Replacing residues in a nanobody against UPF0342 protein GX693_02970

The target, UPF0342 protein GX693_02970 from Bacillota: MNPYDLAHQLSKALQSSSQFVSFKQAQDKIKSDPSAQEMLVDFRRQQLQLQRQMMAGLEVAPEQEEKLEKLHSIINMNAYIKEFMEAEYRLAVLMRDIEKIIADSLVGLVDPKLFSASLEDLMGEAEEEEEEEK

The starting nanobody, numbered sequentially along its chain: QVQLVESGGGLVQAGGSLRLSCAASRSIFSLPVVGWYRQAPGKQRELVADILNADITRYADSVKGRFTIARDNAKNTAYLQMNSLKPEDTAVYYCNAKLNPLGSSELWGQGTQVTVSS

Folding the sequences together gives this model.
Amino acid sequence: MNPYDLAHQLSKALQSSSQFVSFKQAQDKIKSDPSAQEMLVDFRRQQLQLQRQMMAGLEVAPEQEEKLEKLHSIINMNAYIKEFMEAEYRLAVLMRDIEKIIADSLVGLVDPKLFSASLEDLMGEAEEEEEEEK
Amino acid sequence: QVQLVESGGGLVQAGGSLRLSCAASRSIFSLPVVGWYRQAPGKQRELVADILNADITRYADSVKGRFTIARDNAKNTAYLQMNSLKPEDTAVYYCNAKLNPLGSSELWGQGTQVTVSS
């Protein structure tokens, strides 16, 4: 069983998944509606600005928070944007589930005793060796 | 700076209930996804539940039918109602909010201890 062949099969399965198809369909609907597109872009811009400020430890003005809250409320009433955000969420869930399956395959590979012994284990082994030599 | 603060944890007997709250120092309801994760001693952190806006919920299989997630936008708070608690629900519970569901940017709370005695 060749991992690279299976990875390519996974890639094809992802592209045919309901999550992928729904995301693309929702995105196409937004692109066909200039008003919805403008609202989503404005919301994303404000969201990214807030994210950068929070990561940098900068203060966020109350006016900026109010604007983002108002945009969030408005976009949730837009059927195309609501559909897009739901599709984005479901696709993210699928991707994280797949990432976990792959990551879990490595759990049994690393033996803690050989590669990442705790400080307590290492100190205990050193003390035991000194006692035996005496 | 911590942006999310959990409360409502504590000690409870098996079969009992607790309600966890997650409050933000800033509005979290501009963040599409809010959720709860938990970490038991010696185990990896796992998803318990999350909610997109106030509509679409997801639950870990181990808590389905017992736990309910909700958001109250007026109070800027997310809740996890935990019913029929079991000893295996004992863990530190963390609030999480995602800025972009497909991105990696997220906020974590400090955690609140939930202990379920038999």

All structures and binding effects here are computed predictions, not measurements.

1. Problem: Compare the P101->Y variant with its parent, the starting nanobody: which is predicted to bind more tightly? Solution: The parent. In CDR3, P101 rests against target E88 and hydrogen bonds through its backbone to R96. Tyrosine reaches target H72 and M85 but gives up the R96 bond, while the binder's L102 leaves target F23 and L91. The larger ring may unsettle the loop.

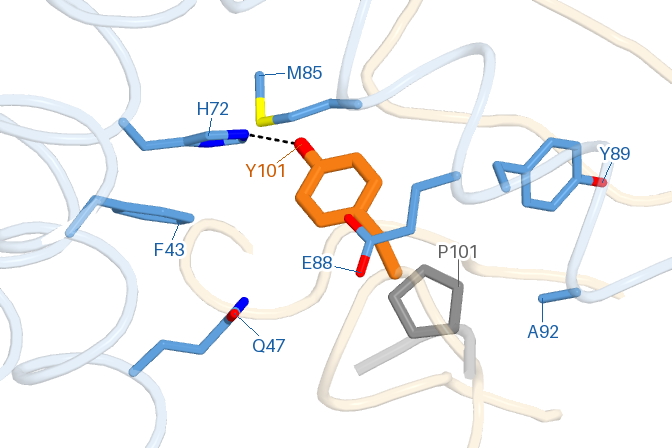
P101->Y near target H72, M85 and E88, with the old side chain gray, the new one orange and target residues blue. Dashes in these pictures mark polar contacts in a single prediction; a bond that most other predictions lack is treated as absent in the text.

2. Problem: Would the R26->K/I56->N variant be expected to bind more weakly than the parent, or more strongly? Solution: More strongly, most likely. In CDR1, lysine loses arginine's salt bridge to target E65 and its contact with V60. In CDR2, asparagine keeps isoleucine's packing against target E86 and Y89 and adds a hydrogen bond to R90. A polar group plausibly suits this charged patch, though the two effects cannot be separated. Both replacements carry forward.

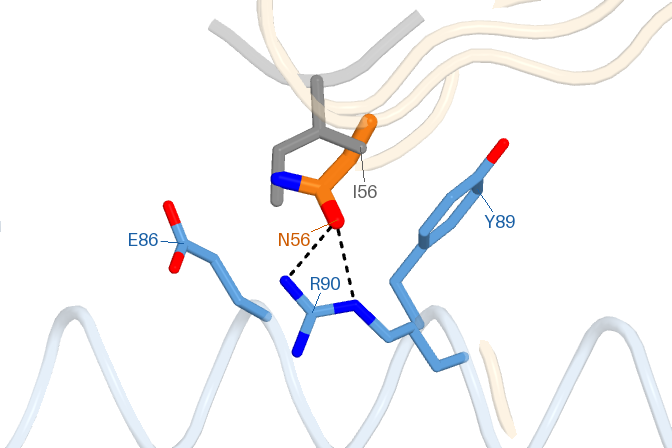
I56->N beside target E86, Y89 and R90.

3. Problem: Does the L52->H/R58->I variant lose predicted affinity? Solution: Yes, affinity is lost in the model. Histidine at CDR2 position 52 trades target E86 for M85. Isoleucine at 58 touches target Y89 but lacks arginine's contact with V93 and salt bridge to D97. The binder shifts and its N56 loses the bond to target R90, suggesting a disturbed CDR2 network.

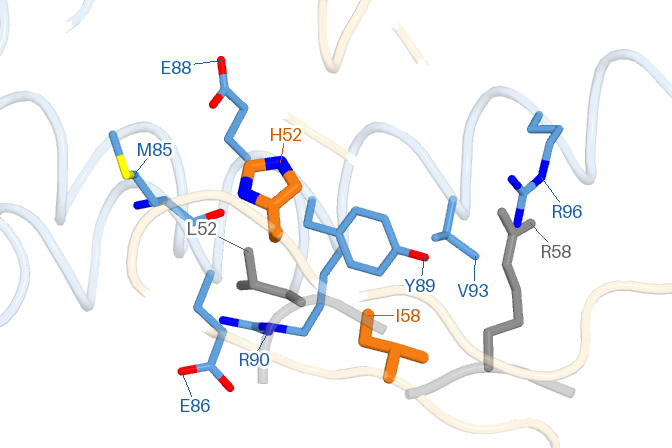
L52->H/R58->I among target M85, E86, Y89 and V93.

4. Problem: Where does the N56->D/K98->N variant land relative to the parent in predicted binding? Solution: Below it. Aspartate turns the hydrogen bond with target R90 into a salt bridge, but also puts a negative charge beside target E86, and repulsion may outweigh the gain. In CDR3, K98 only grazes target R96, and asparagine finds no lasting partner.

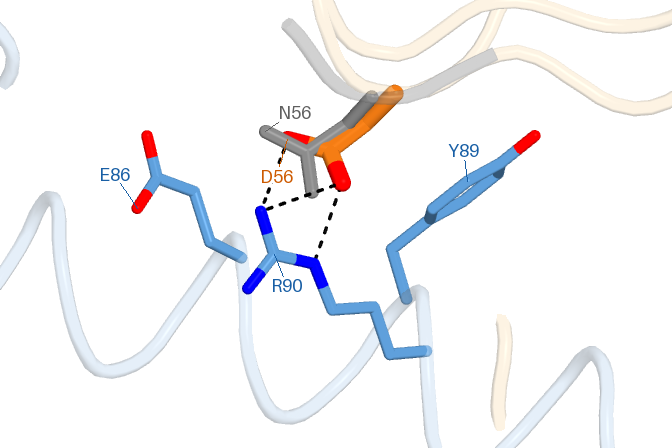
N56->D with target E86, Y89 and R90.

5. Problem: Which is modelled to bind more tightly, the D50->I/I51->L variant or the parent? Solution: The parent, by far. The binder's D50 packs against target Y89 and hydrogen bonds to it, while I51 hardly reaches it. Isoleucine's side chain cannot make that bond, which may matter, but the variant has no reliable placement from which to read new contacts.

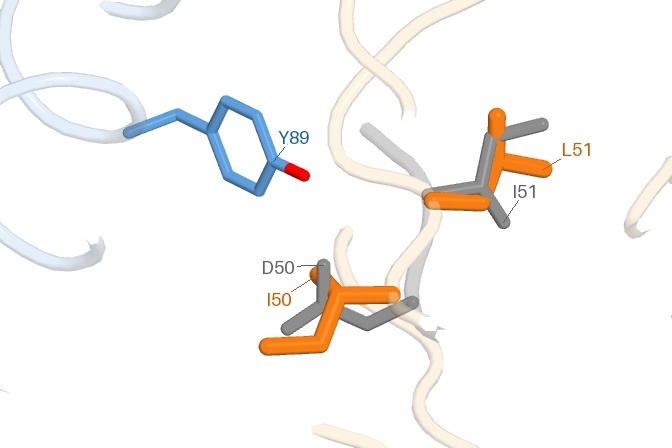
D50->I/I51->L near target Y89, with the variant laid onto the parent's pose.

6. Problem: Would the S30->I/R58->Y variant be predicted to bind more weakly or more strongly? Solution: More strongly, most likely. In CDR1, serine only brushes target Q47 and L68, whereas isoleucine packs against L68. Tyrosine at 58 retains the backbone bond to target Y89 and the packing on V93, though not the D97 salt bridge. The binder's D50 also gains a salt bridge with target R96. Added nonpolar contact and this new pairing may explain the gain. Both replacements enter the parent.

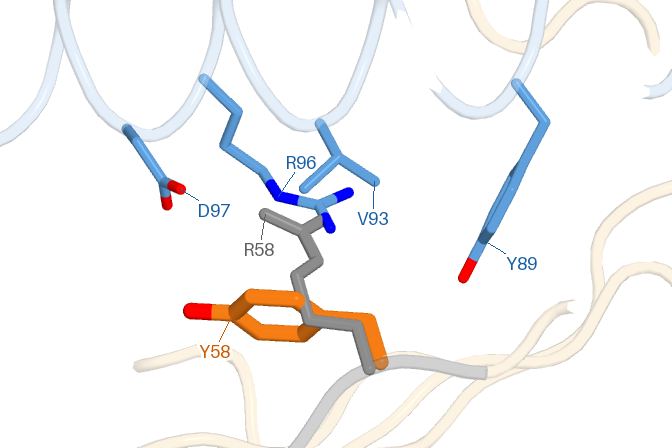
R58->Y alongside target Y89, V93, R96 and D97.

7. Problem: Does the F29->I/D50->G variant lose computed affinity? Solution: Yes, a great deal. In CDR1, F29 makes only glancing contact with target H72, while isoleucine packs against it and gains a backbone bond to Q47. Glycine at 50 keeps only a backbone bond to target Y89, losing the side-chain bond, the packing and the R96 salt bridge. The binder shifts, perhaps for want of that anchor.

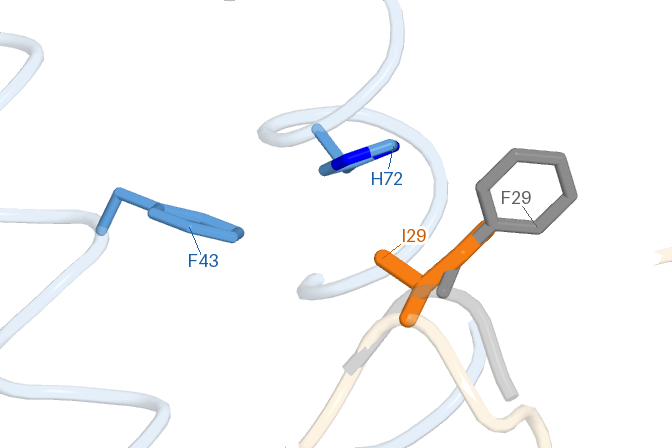
F29->I near target F43 and H72.

8. Problem: Where does the L31->Y variant land against the parent in predicted binding? Solution: Above it. Leucine at this CDR1 position has no persistent contact, whereas tyrosine lies against target Q51. Nearby, the binder's F29 gains target L68 and E69, and I30 makes a backbone bond to Q47, although S27 lets go of E69. The ring seems to help seat the loop, and this lone replacement is kept.

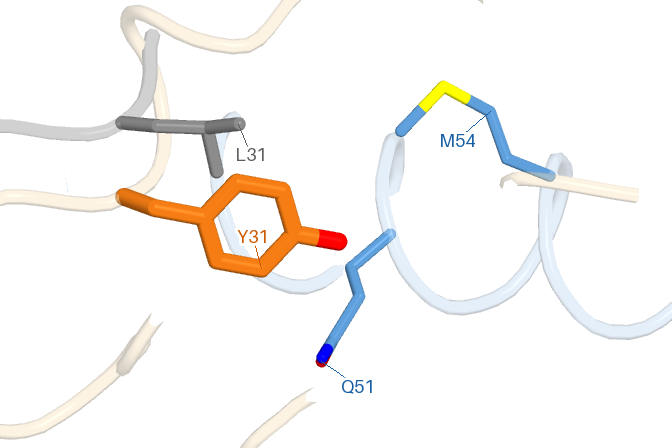
L31->Y beside target Q51 and M54.

9. Problem: Compare the K26->R/L102->K variant with the parent: which is expected to bind more tightly? Solution: The variant. Arginine keeps lysine's contact with target M54 and restores the salt bridge to E65. In CDR3, lysine abandons leucine's packing against target F23, E88, L91 and A92, while the binder's P101 regains target Y89. The salt bridge may help, but the contacts do not explain why so much packing can be spared. Both replacements carry forward.

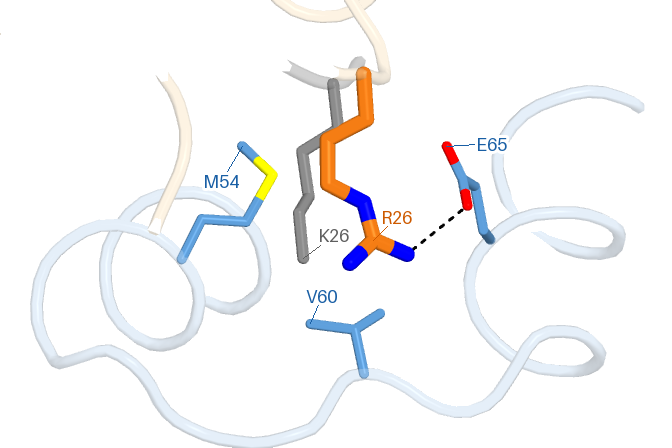
K26->R near target M54, V60 and E65.

10. Problem: Would the Y31->S/L99->W variant be modelled to bind more weakly or more strongly? Solution: More weakly, most likely. Serine gives up tyrosine's packing on target Q51 and merely skims Q47. In CDR3, tryptophan keeps leucine's contacts with target Q47 and Q51 but loses L48. The binder moves, and its R26 switches from target E65 to E69. Both replacements may fit this helix less well.

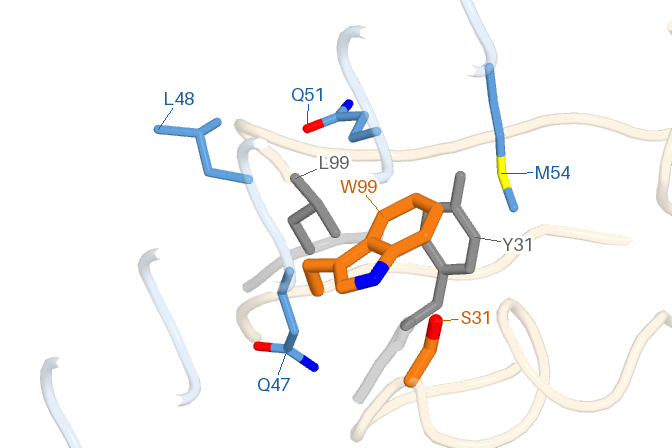
Y31->S/L99->W along target Q47, L48, Q51 and M54.

11. Problem: Does the N56->Q variant lose predicted affinity? Solution: No, it is about preserved. The longer amide still packs against target E86 and Y89 and hydrogen bonds to R90, though asparagine's bond to E86 is gone. Either neutral amide seems to suit the site, and the parent keeps N56.

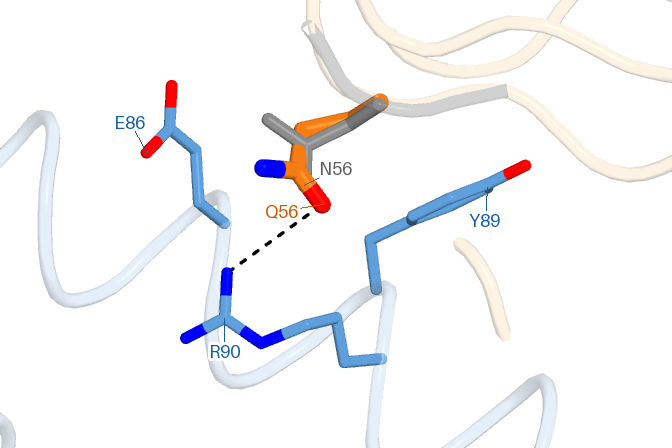
N56->Q next to target E86, Y89 and R90.

12. Problem: Where does the D50->Y/P101->Y variant land in computed binding? Solution: Far below the parent. Tyrosine at 50 still touches target Y89 and bonds to E86, but loses aspartate's hydrogen bonds to Y89 and salt bridge to R96. Tyrosine at 101 contacts target E88 and Y89, as proline does. The binder shifts and its Y31 leaves target Q51, suggesting that the added bulk fits poorly.

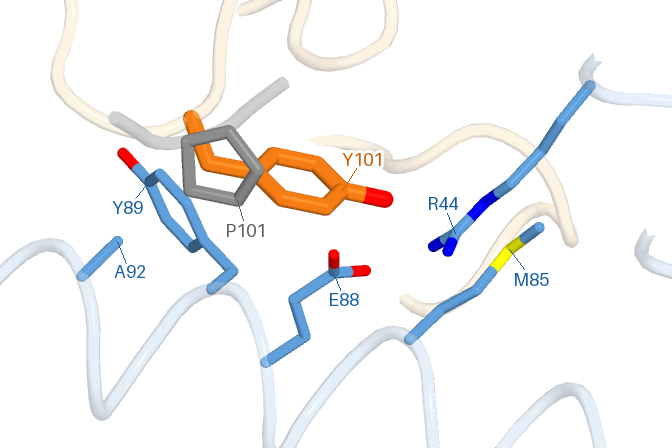
P101->Y near target M85, E88, Y89 and A92.

13. Problem: Which is predicted to bind more tightly, the N56->T/Y58->L variant or the parent? Solution: The parent, by a wide margin. Threonine retains packing on target Y89 but neither of asparagine's bonds to E86 and R90. Leucine still touches target V93 but loses the backbone bond to Y89. The binder's D50 also loses its bonds to Y89, so the damage appears to spread across CDR2.

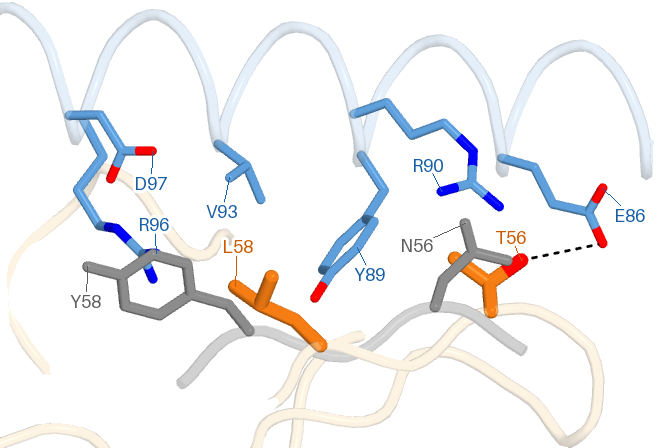
N56->T/Y58->L facing target E86, Y89, R90 and V93.

14. Problem: Would the F29->T/D50->Y variant be expected to bind more weakly or more strongly? Solution: Much more weakly, most likely. In the parent, F29 covers target L68, E69 and H72, and D50 holds target Y89 and R96. The replacements remove a ring at one site and a charge at the other, but the variant's placement is too uncertain to show which matters.

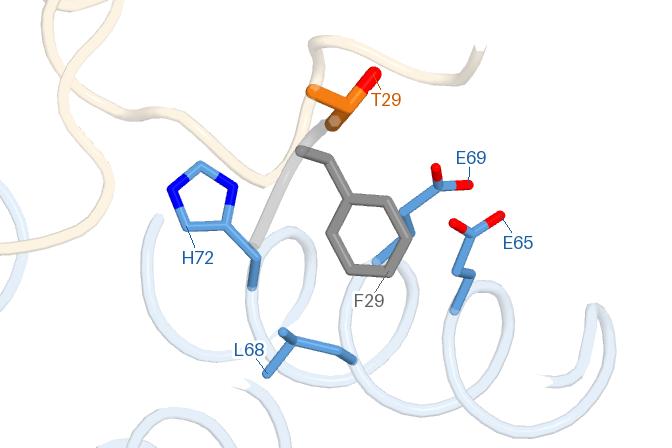
F29->T with target E65, L68, E69 and H72.

15. Problem: Does the R26->K/S27->Y variant lose modelled affinity? Solution: No, it stays roughly level. Lysine loses the salt bridge to target E65 and the contact with M54. Tyrosine keeps serine's M54 contact and E65 hydrogen bond and adds packing on L50 and E65, while the binder's I30 and Y31 leave target Q51. Gains and losses may cancel, and the parent is unchanged.

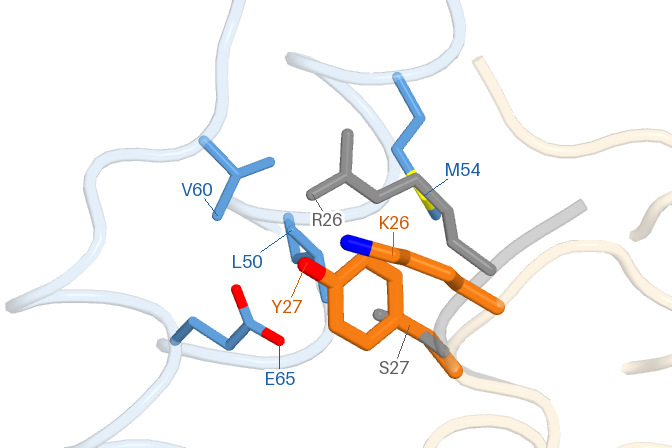
R26->K/S27->Y near target L50, M54, V60 and E65.

16. Problem: Where does the F29->P/D50->T variant land in predicted binding? Solution: Far below the parent. Proline swaps phenylalanine's packing on target L68, E69 and H72 for a backbone bond to H72. Threonine preserves the hydrogen bonds to target Y89, but not the packing or the R96 salt bridge, and the binder shifts. Those bonds alone appear insufficient when F29 is also gone.

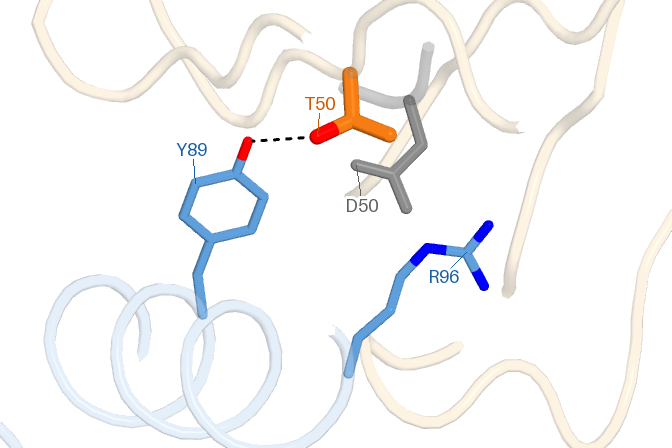
D50->T beside target Y89 and R96.

The best design comes from trial 9 and is predicted to bind far better than the start, with a confidently modelled interface. Its net replacements are S30->I/L31->Y/I56->N/R58->Y/L102->K.

Final sequence: QVQLVESGGGLVQAGGSLRLSCAASRSIFIYPVVGWYRQAPGKQRELVADILNADNTYYADSVKGRFTIARDNAKNTAYLQMNSLKPEDTAVYYCNAKLNPKGSSELWGQGTQVTVSS

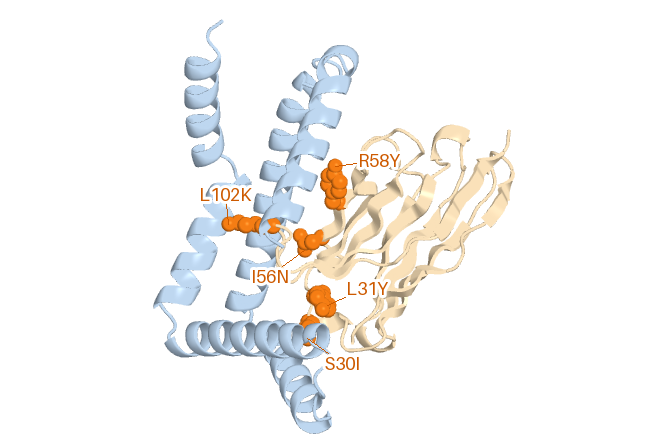
The final complex, with the target pale blue, the binder pale orange and side chains that differ from the start as orange spheres.

The predictions favor a CDR2 that surrounds target Y89: aspartate at 50 also pairing with target R96, leucine at 52 for packing, a neutral amide at 56 between target E86 and R90, and tyrosine at 58 against target V93. In CDR1, they favor arginine at 26 near target E65, phenylalanine at 29 over L68, E69 and H72, and isoleucine at 30 and tyrosine at 31 against Q51. In CDR3, leucine at 99 and proline at 101 are preferred, while 102 need not be hydrophobic.

Above all, the predictions argue against replacing the binder's D50: every variant that does so fares far worse, although each carries a second replacement. They also discourage tyrosine at 101 and, from paired replacements only, a negative charge at 56, aliphatic side chains at 58 and loss of the ring at 29 or 31.